Student: The target is a GIY-YIG nuclease family protein from Alphaproteobacteria, with this sequence: MDRQERKAAVAAYKERKPAWGVYAIICAATGEAWVGSSLRVDTQKNRIWFELGLGKSPHAALQAAWNQHGGSVFRFEELERLREDFPELERDDELKKRQALWQSRLQASAV

The starting binder is a nanobody: QVQLQESGGGLVQPGGSLRLSCAASGTTYGLIIMGWYRQAPGKERELVASIFVTGTTYYAESVEGRFTISRDNVKNTLYLQMNSLKPEDTAMYYCRDFSSGSWGQGTQVTVSS

The predicted pose of the binder on its target:
Amino acid sequence: MDRQERKAAVAAYKERKPAWGVYAIICAATGEAWVGSSLRVDTQKNRIWFELGLGKSPHAALQAAWNQHGGSVFRFEELERLREDFPELERDDELKKRQALWQSRLQASAV
Amino acid sequence: QVQLQESGGGLVQPGGSLRLSCAASGTTYGLIIMGWYRQAPGKERELVASIFVTGTTYYAESVEGRFTISRDNVKNTLYLQMNSLKPEDTAMYYCRDFSSGSWGQGTQVTVSS
């Protein structure tokens, strides 16, 4: 593969759509909510559900609620995404700000 | 500060239909996560249906396929369409705003032949 082909392949990979966003996990039985942010909000549910199913969530209160009520009553909600051209240098601070706003709106714990 | 007012309950025959409404006021962020609960005499209050941020829904198994939750964010009103009503649906029905934890006063639904 010449340098030009390698450069084009790297550029195409870097142009994949970002999915920087804020999400909620909600227990339908109680209405209790947890809000977090993710650099891949489009696949975040799969990781979280897998961890919860194994009993390995780093978030003890969420894991306890999952164990008590069963995973079938839990919902994952993508709340919002940053625009595709959002500056990467400012991304983490902006995700933190938007996460805090959604925590306030939903009276939710952080994850 | 959030106030919820249910309406639309009443006496109906088995197989009948009712539509409950829950008017909300004092919400800072509108109707974000809302639910309907019911309480029959001598029983605990139970969740019947919920509607979430993106409009996805949850239904208790006992009402799945018969009840439909919806909301109107222009009118700040939550609805519960209840079809194919059964005597076991007889209860006081309450609206809840999950964000504030506020409850309505309730509306009675009585299903009797």
């Amino acid at each position: 593969m010449d340098r030009q082909e390698r450069k084009a392949a790297v550029a195409a990979y870097k142009e994949r759509k970002p999915a920087w966003g804020v999400y909620a996990i909600i227990c339908a039985a109680t209405g209790e909510a947890w809000v977090g942010s993710s650099l891949r909000v489009d696949t975040q549910k799969n990781r979280i559900w897998f961890e919860l199913g194994l009993g390995k969530s780093p978030h003890a209160a969420l894991q306890a609620a999952w164990n008590q009520h069963g995973g079938s009553v839990f919902r994952f909600e993508e709340l919002e995404r940053l625009r595709e051209d959002f500056p990467e240098l400012e991304r983490d601070d902006e995700l933190k700000k938007r996460q805090a706003l959604w925590q306030s709106r939903l009276q939710a714990s952080a994850v | 500060q959030v106030q919820l007012q249910e309406s639309g309950g009443g006496l109906v025959q088995p197989g009948g239909s009712l539509r409950l409404s829950c008017a909300a006021s004092g919400t800072t962020y509108g109707l974000i996560i809302m639910g309907w609960y019911r309480q029959a005499p001598g029983k605990e209050r139970e969740l019947v249906a919920s509607i979430f941020v993106t409009g996805t829904t949850y239904y208790a198994e006992s009402v799945e396929g018969r009840f439909t939750i919806s909301r109107d964010n222009v009118k700040n009103t939550l609805y519960l369409q209840m079809n194919s009503l059964k005597p076991e649906d007889t209860a006081m029905y309450y609206c809840r705003d999950f964000s504030s934890g506020s409850w309505g006063q309730g509306t009675q639904v009585t299903v009797s032949s």

How does it sit?

Tutor: All structures and outcomes here come from computation, not from measurements of binding. Numbering runs sequentially along each chain, without an antibody scheme.

In CDR2, Phe52 rests against the target's Ile26, Ala28, Arg75 and Glu77. Binder Thr54, Thr56 and the Val53 backbone hydrogen-bond to Glu77, while Tyr58 lies against Ala28 and Val73. CDR1 reaches a target helix, with Tyr29 at Arg105, and Ile32 and Ile33 at Leu106. In CDR3, Arg96 hydrogen-bonds to the target's Thr30 backbone, Phe98 touches Gly31, and the Ser99 backbone bonds to Gln107.

Student: What does G30S do in CDR1?

Tutor: It gives a predicted loss. Binder Gly30 has no steady target contact, yet the serine mutant cannot be placed confidently. Contacts don't explain this; perhaps the loop needs glycine's backbone freedom.

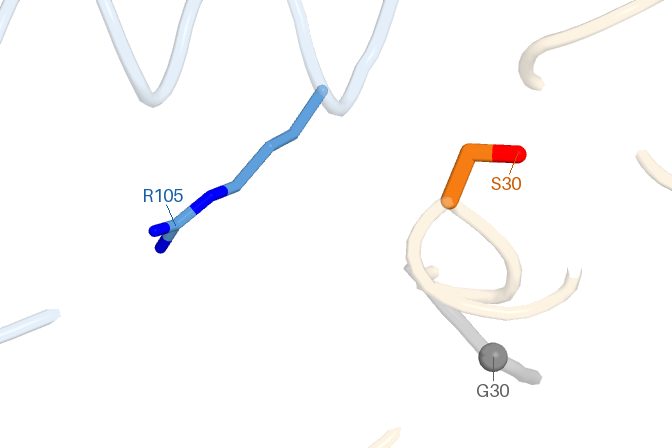
G30S laid onto the earlier pose near Arg105, with the old side chain gray, the new one orange and target residues blue. Only one of the repeated predictions is pictured each time, with dashes for its possible hydrogen bonds; only those that persist from model to model count as bonds in the text.

Student: And F52I, in CDR2?

Tutor: The modelled interaction gets weaker. Phe52 spans the target's Ile26, Ala28, Arg75 and Glu77, whereas isoleucine leaves the pose uncertain. A shorter, branched side chain probably cannot cover that surface as a flat ring does.

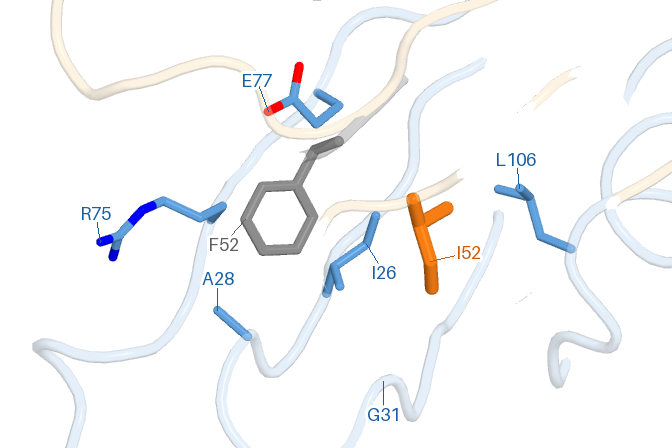
F52I with target Ile26, Ala28, Arg75 and Glu77.

Student: What about S99E in CDR3?

Tutor: That mutant comes out behind in the prediction. The serine's backbone bonds to target Gln107, but with glutamate no reliable pose emerges. A long, charged side chain may fit poorly beside the target's Leu106.

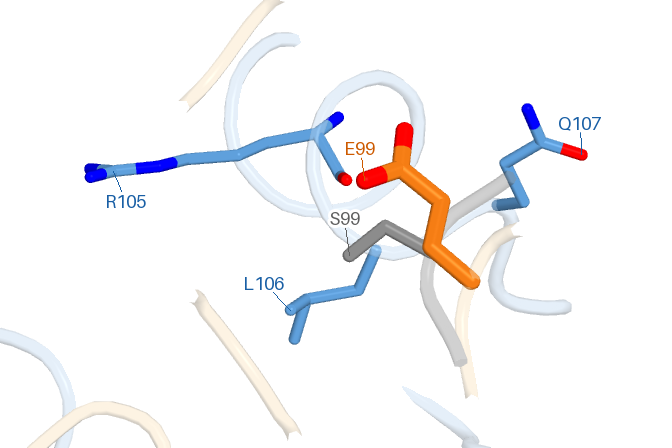
S99E with target Arg105, Leu106 and Gln107.

Student: How does V53A fare?

Tutor: It is predicted to be damaging. Besides its backbone bond to Glu77, Val53 nestles among the target's Leu79, Trp102 and Leu106. The alanine mutant has no dependable placement, plausibly because it underfills that hydrophobic patch.

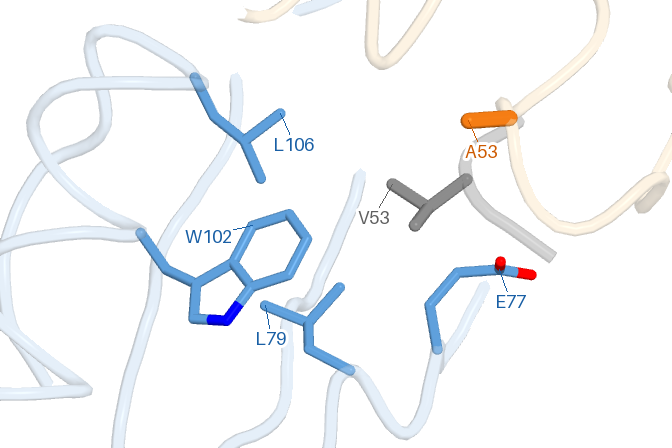
V53A laid onto the earlier pose, with target Glu77, Leu79, Trp102 and Leu106.

Student: What happens with Y29N in CDR1?

Tutor: The swap brings a predicted loss. Tyr29 leans against target Arg105, and with asparagine the arrangement becomes uncertain. An aromatic ring offers arginine a broad face that a small amide probably cannot match.

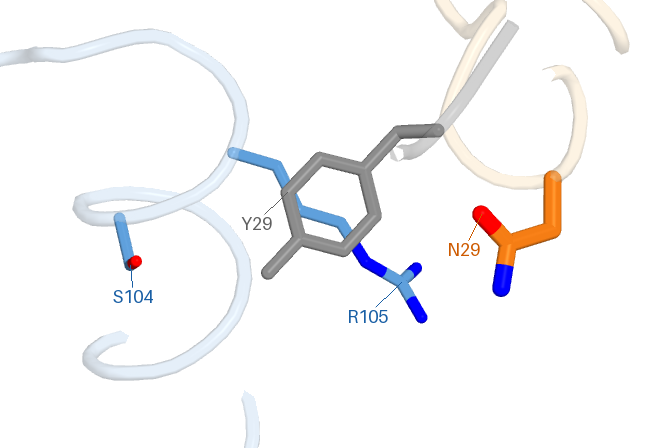
Y29N near target Ser104 and Arg105.

Student: And Y58R in CDR2?

Tutor: This one falls behind in the prediction. The tyrosine covers target Ala28 and Val73, while the arginine mutant finds no convincing pose. Positive charge may be unwelcome on this nonpolar spot, close to the target's Arg75.

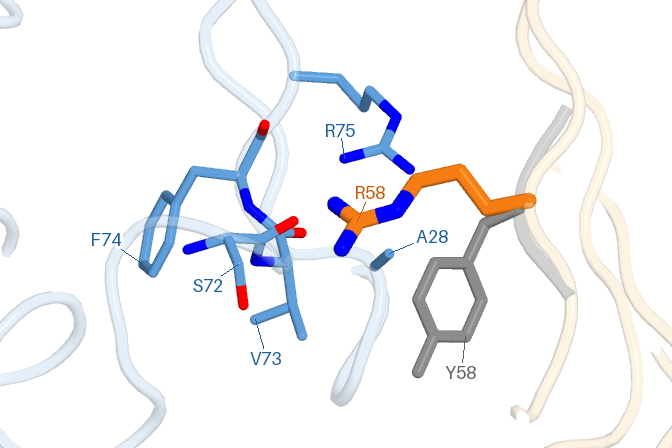
Y58R laid onto the earlier pose, with target Ala28, Val73 and Arg75.

Student: Could Y29D pair with the target's Arg105?

Tutor: The modelled interaction weakens. Tyrosine's contact with Arg105 gives way to an unreliable pose, with no evidence of a salt bridge. Opposite charge apparently does not replace the ring.

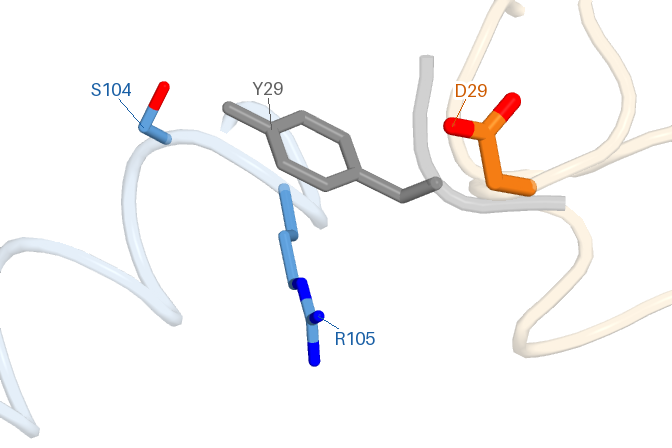
Y29D near target Ser104 and Arg105.

Student: What does S50A do in CDR2?

Tutor: It is predicted to be tolerated, with essentially no change. Ser50 only grazes target Ala28 and alanine makes no steady contact, so the hydroxyl seems to contribute little. The starting design remains the running best.

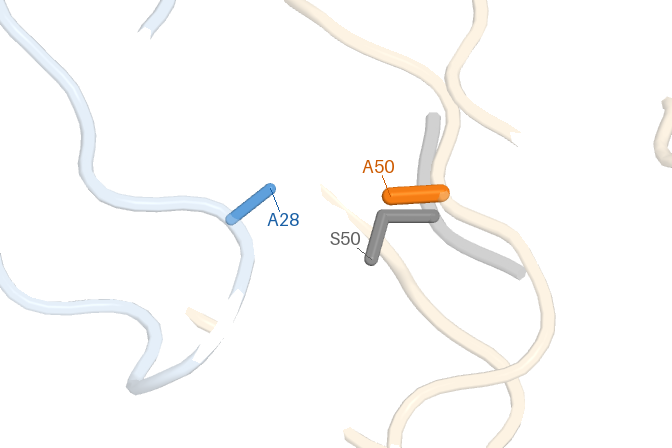
S50A near target Ala28.

Student: And S50H?

Tutor: That is a predicted loss. The serine's faint contact with target Ala28 gives way to a complex that cannot be modelled confidently. Since alanine is accepted, the likely problem is histidine's bulk.

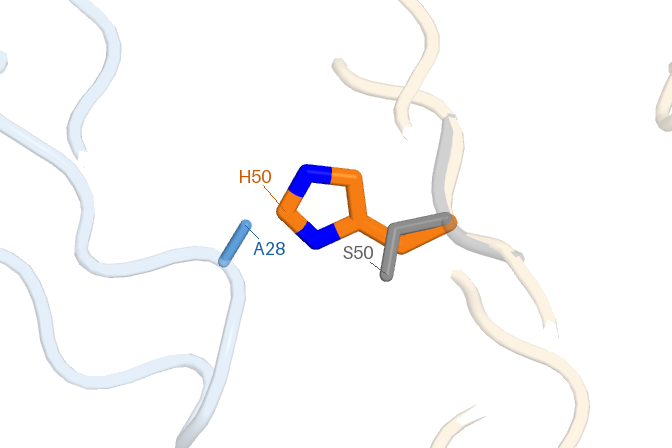
S50H laid onto the earlier pose near target Ala28.

Student: How about Y29S?

Tutor: It too comes out behind in the prediction. The ring against target Arg105 is gone and the placement is doubtful. A hydroxyl on a short side chain appears no substitute for tyrosine.

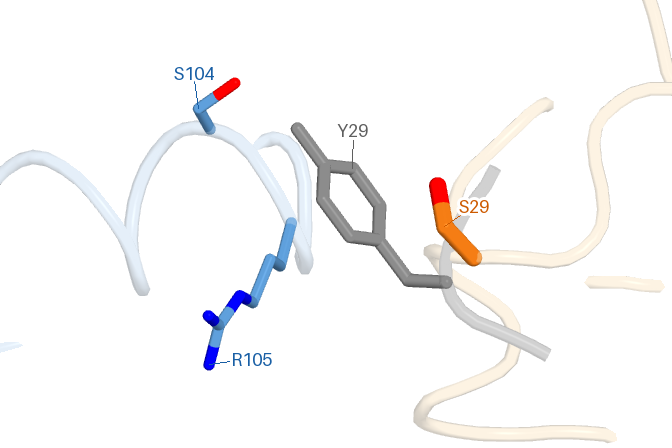
Y29S laid onto the earlier pose near target Ser104 and Arg105.

Student: What does S99T change?

Tutor: The modelled interaction gets stronger. Threonine keeps the backbone bond to target Gln107 and adds contact with Leu106, probably through its extra methyl group. Elsewhere, binder Thr57 gains a backbone hydrogen bond to Arg75. This mutant becomes the running best.

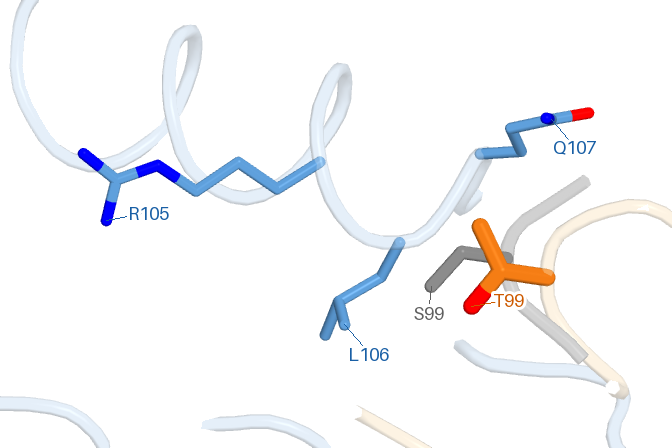
S99T with target Arg105, Leu106 and Gln107.

Student: With Thr99 in place, what does G30S do?

Tutor: It produces a large predicted loss. Again the glycine has no steady target contact, and again serine leaves the pose unresolved. That is consistent with a role in shaping CDR1.

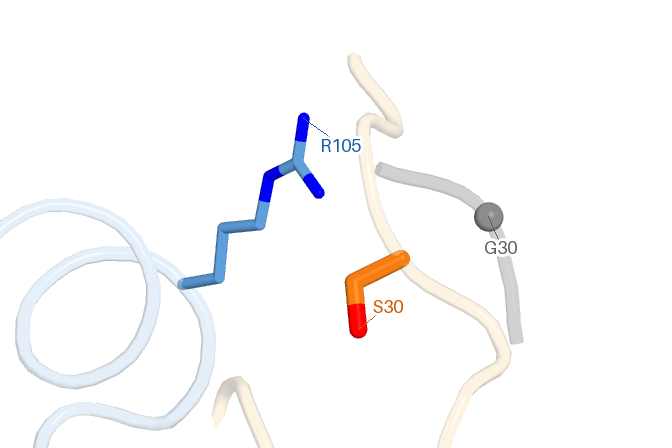
G30S near target Arg105.

Student: And I33L, in CDR1?

Tutor: The prediction stays about level. Isoleucine touches target Ile26 and Leu106, while leucine keeps only Ile26, and binder Thr57 loses its bond to Arg75. Neither lost contact seems essential. The running best keeps Ile33.

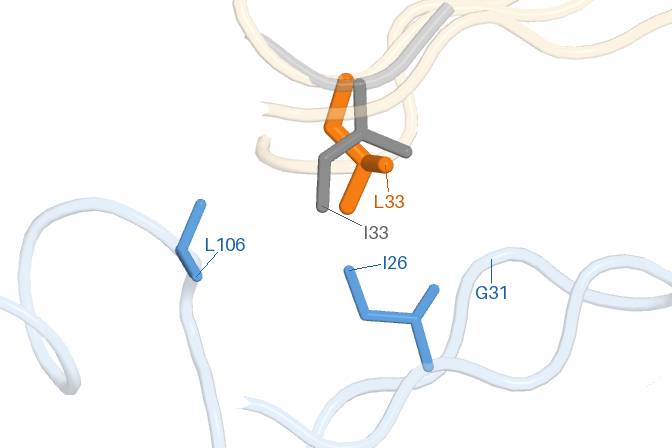
I33L with target Ile26, Gly31 and Leu106.

Student: What about F98Q in CDR3?

Tutor: It is predicted to be advantageous. Both side chains lie against target Gly31, so the contacts don't explain the gain. A polar amide may suit this spot better than a hydrophobic ring. Gln98 joins Thr99 in the running best.

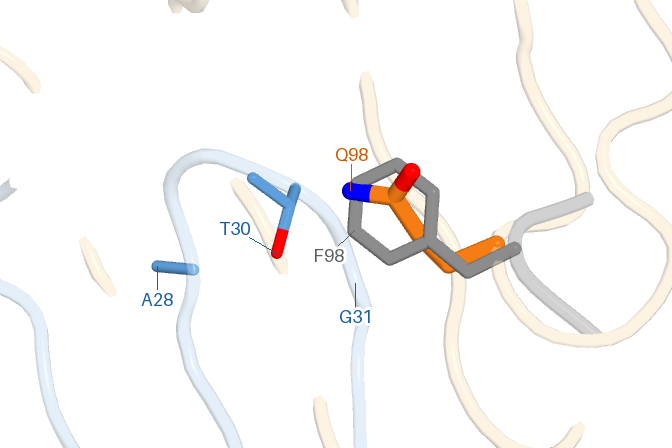
F98Q with target Ala28, Thr30 and Gly31.

Student: How does I33H fare on that design?

Tutor: It yields a large predicted gain. Histidine trades isoleucine's contacts with target Ile26 and Leu106 for Gly31. Binder Phe52 leaves Ala28 and Arg75 for Ala24 and Leu79, framework Leu47 reaches Ala29, and Val53 loses its backbone bond to Glu77. The flat ring may settle well over glycine, which has no side chain, though the benefit could come from the wider rearrangement. His33 is carried forward.

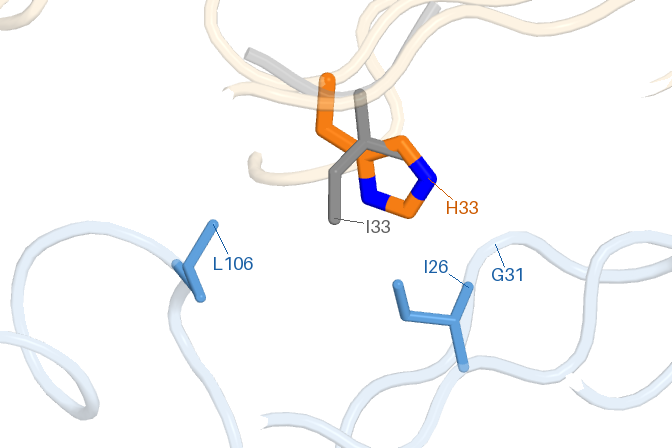
I33H with target Ile26, Gly31 and Leu106.

Student: What does Y29N do in this setting?

Tutor: It comes out behind the running best in the prediction, although asparagine, like tyrosine, touches target Arg105. Binder Thr56 gains contact with Arg75, and Thr99 with Gln107, but Leu47 leaves Ala29, Phe52 leaves Ala24, and Thr54 no longer rests against Glu77. The ring may help hold the whole binder in position.

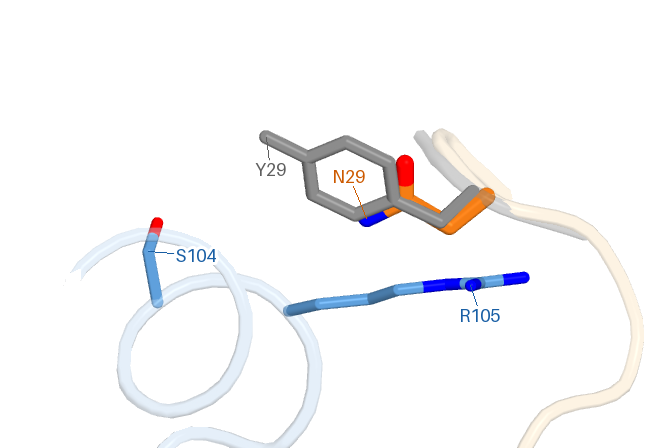
Y29N near target Ser104 and Arg105.

Student: And T99L?

Tutor: The modelled interaction gets much weaker. Leucine touches target Leu106 as threonine does, and binder Thr56 gains Arg75. However, Ile32 loses Leu106, Leu47 loses Ala29, and Phe52 loses Ala24. The larger side chain may nudge the binder out of place. Taken with glutamate, this suggests the position needs something compact.

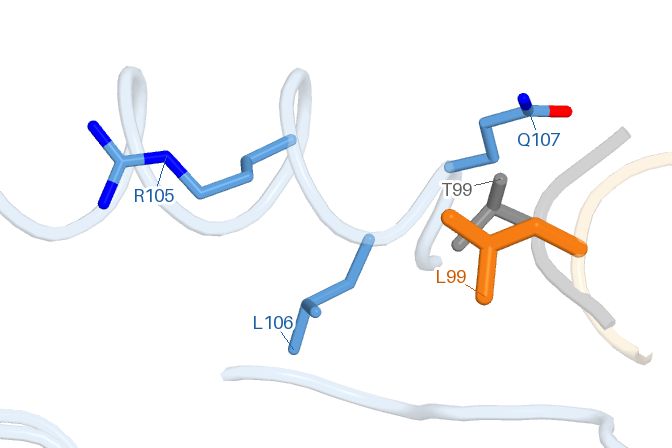
T99L with target Arg105, Leu106 and Gln107.

Student: Which design is best overall?

Tutor: The one combining S99T, F98Q and I33H. It has a confidently modelled interface and comes out far ahead of the start in the prediction. Its sequence is: QVQLQESGGGLVQPGGSLRLSCAASGTTYGLIHMGWYRQAPGKERELVASIFVTGTTYYAESVEGRFTISRDNVKNTLYLQMNSLKPEDTAMYYCRDQTSGSWGQGTQVTVSS

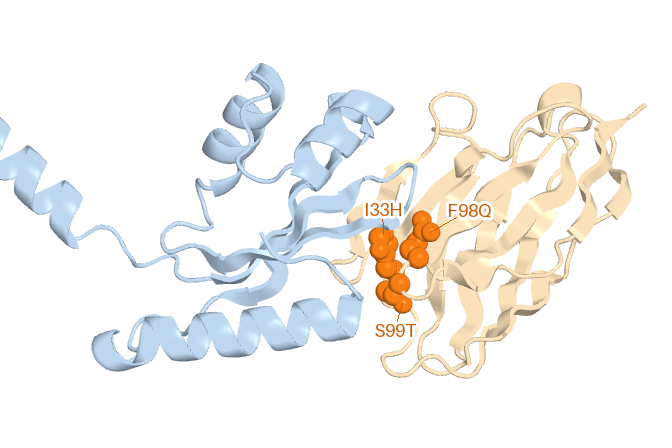
The whole final complex, with the target pale blue, the binder pale orange and side chains that differ from the start as orange spheres.

Student: So what does this target want from a binder?

Tutor: The predictions favor aromatic rings at binder positions 29, 52 and 58: Tyr29 against the helix at Arg105, Phe52 across the strands around Ile26 and Leu79, and Tyr58 over Ala28, Val73 and Arg75. They also favor hydrophobic Val53 by the target's Trp102, compact Thr99 against Leu106, and polar His33 and Gln98 over Gly31.

In the final model, binder Thr54 and Thr56 hydrogen-bond to Glu77, while Tyr37 and Arg96 bond to the target backbone at Ala29 and Thr30, respectively. No swap tests those positions.

On the binder, the predictions favor keeping Gly30 and a small residue at 50. They argue against small polar or acidic residues at 29, isoleucine at 52, alanine at 53, arginine at 58, and longer side chains at 99, whether charged or hydrophobic.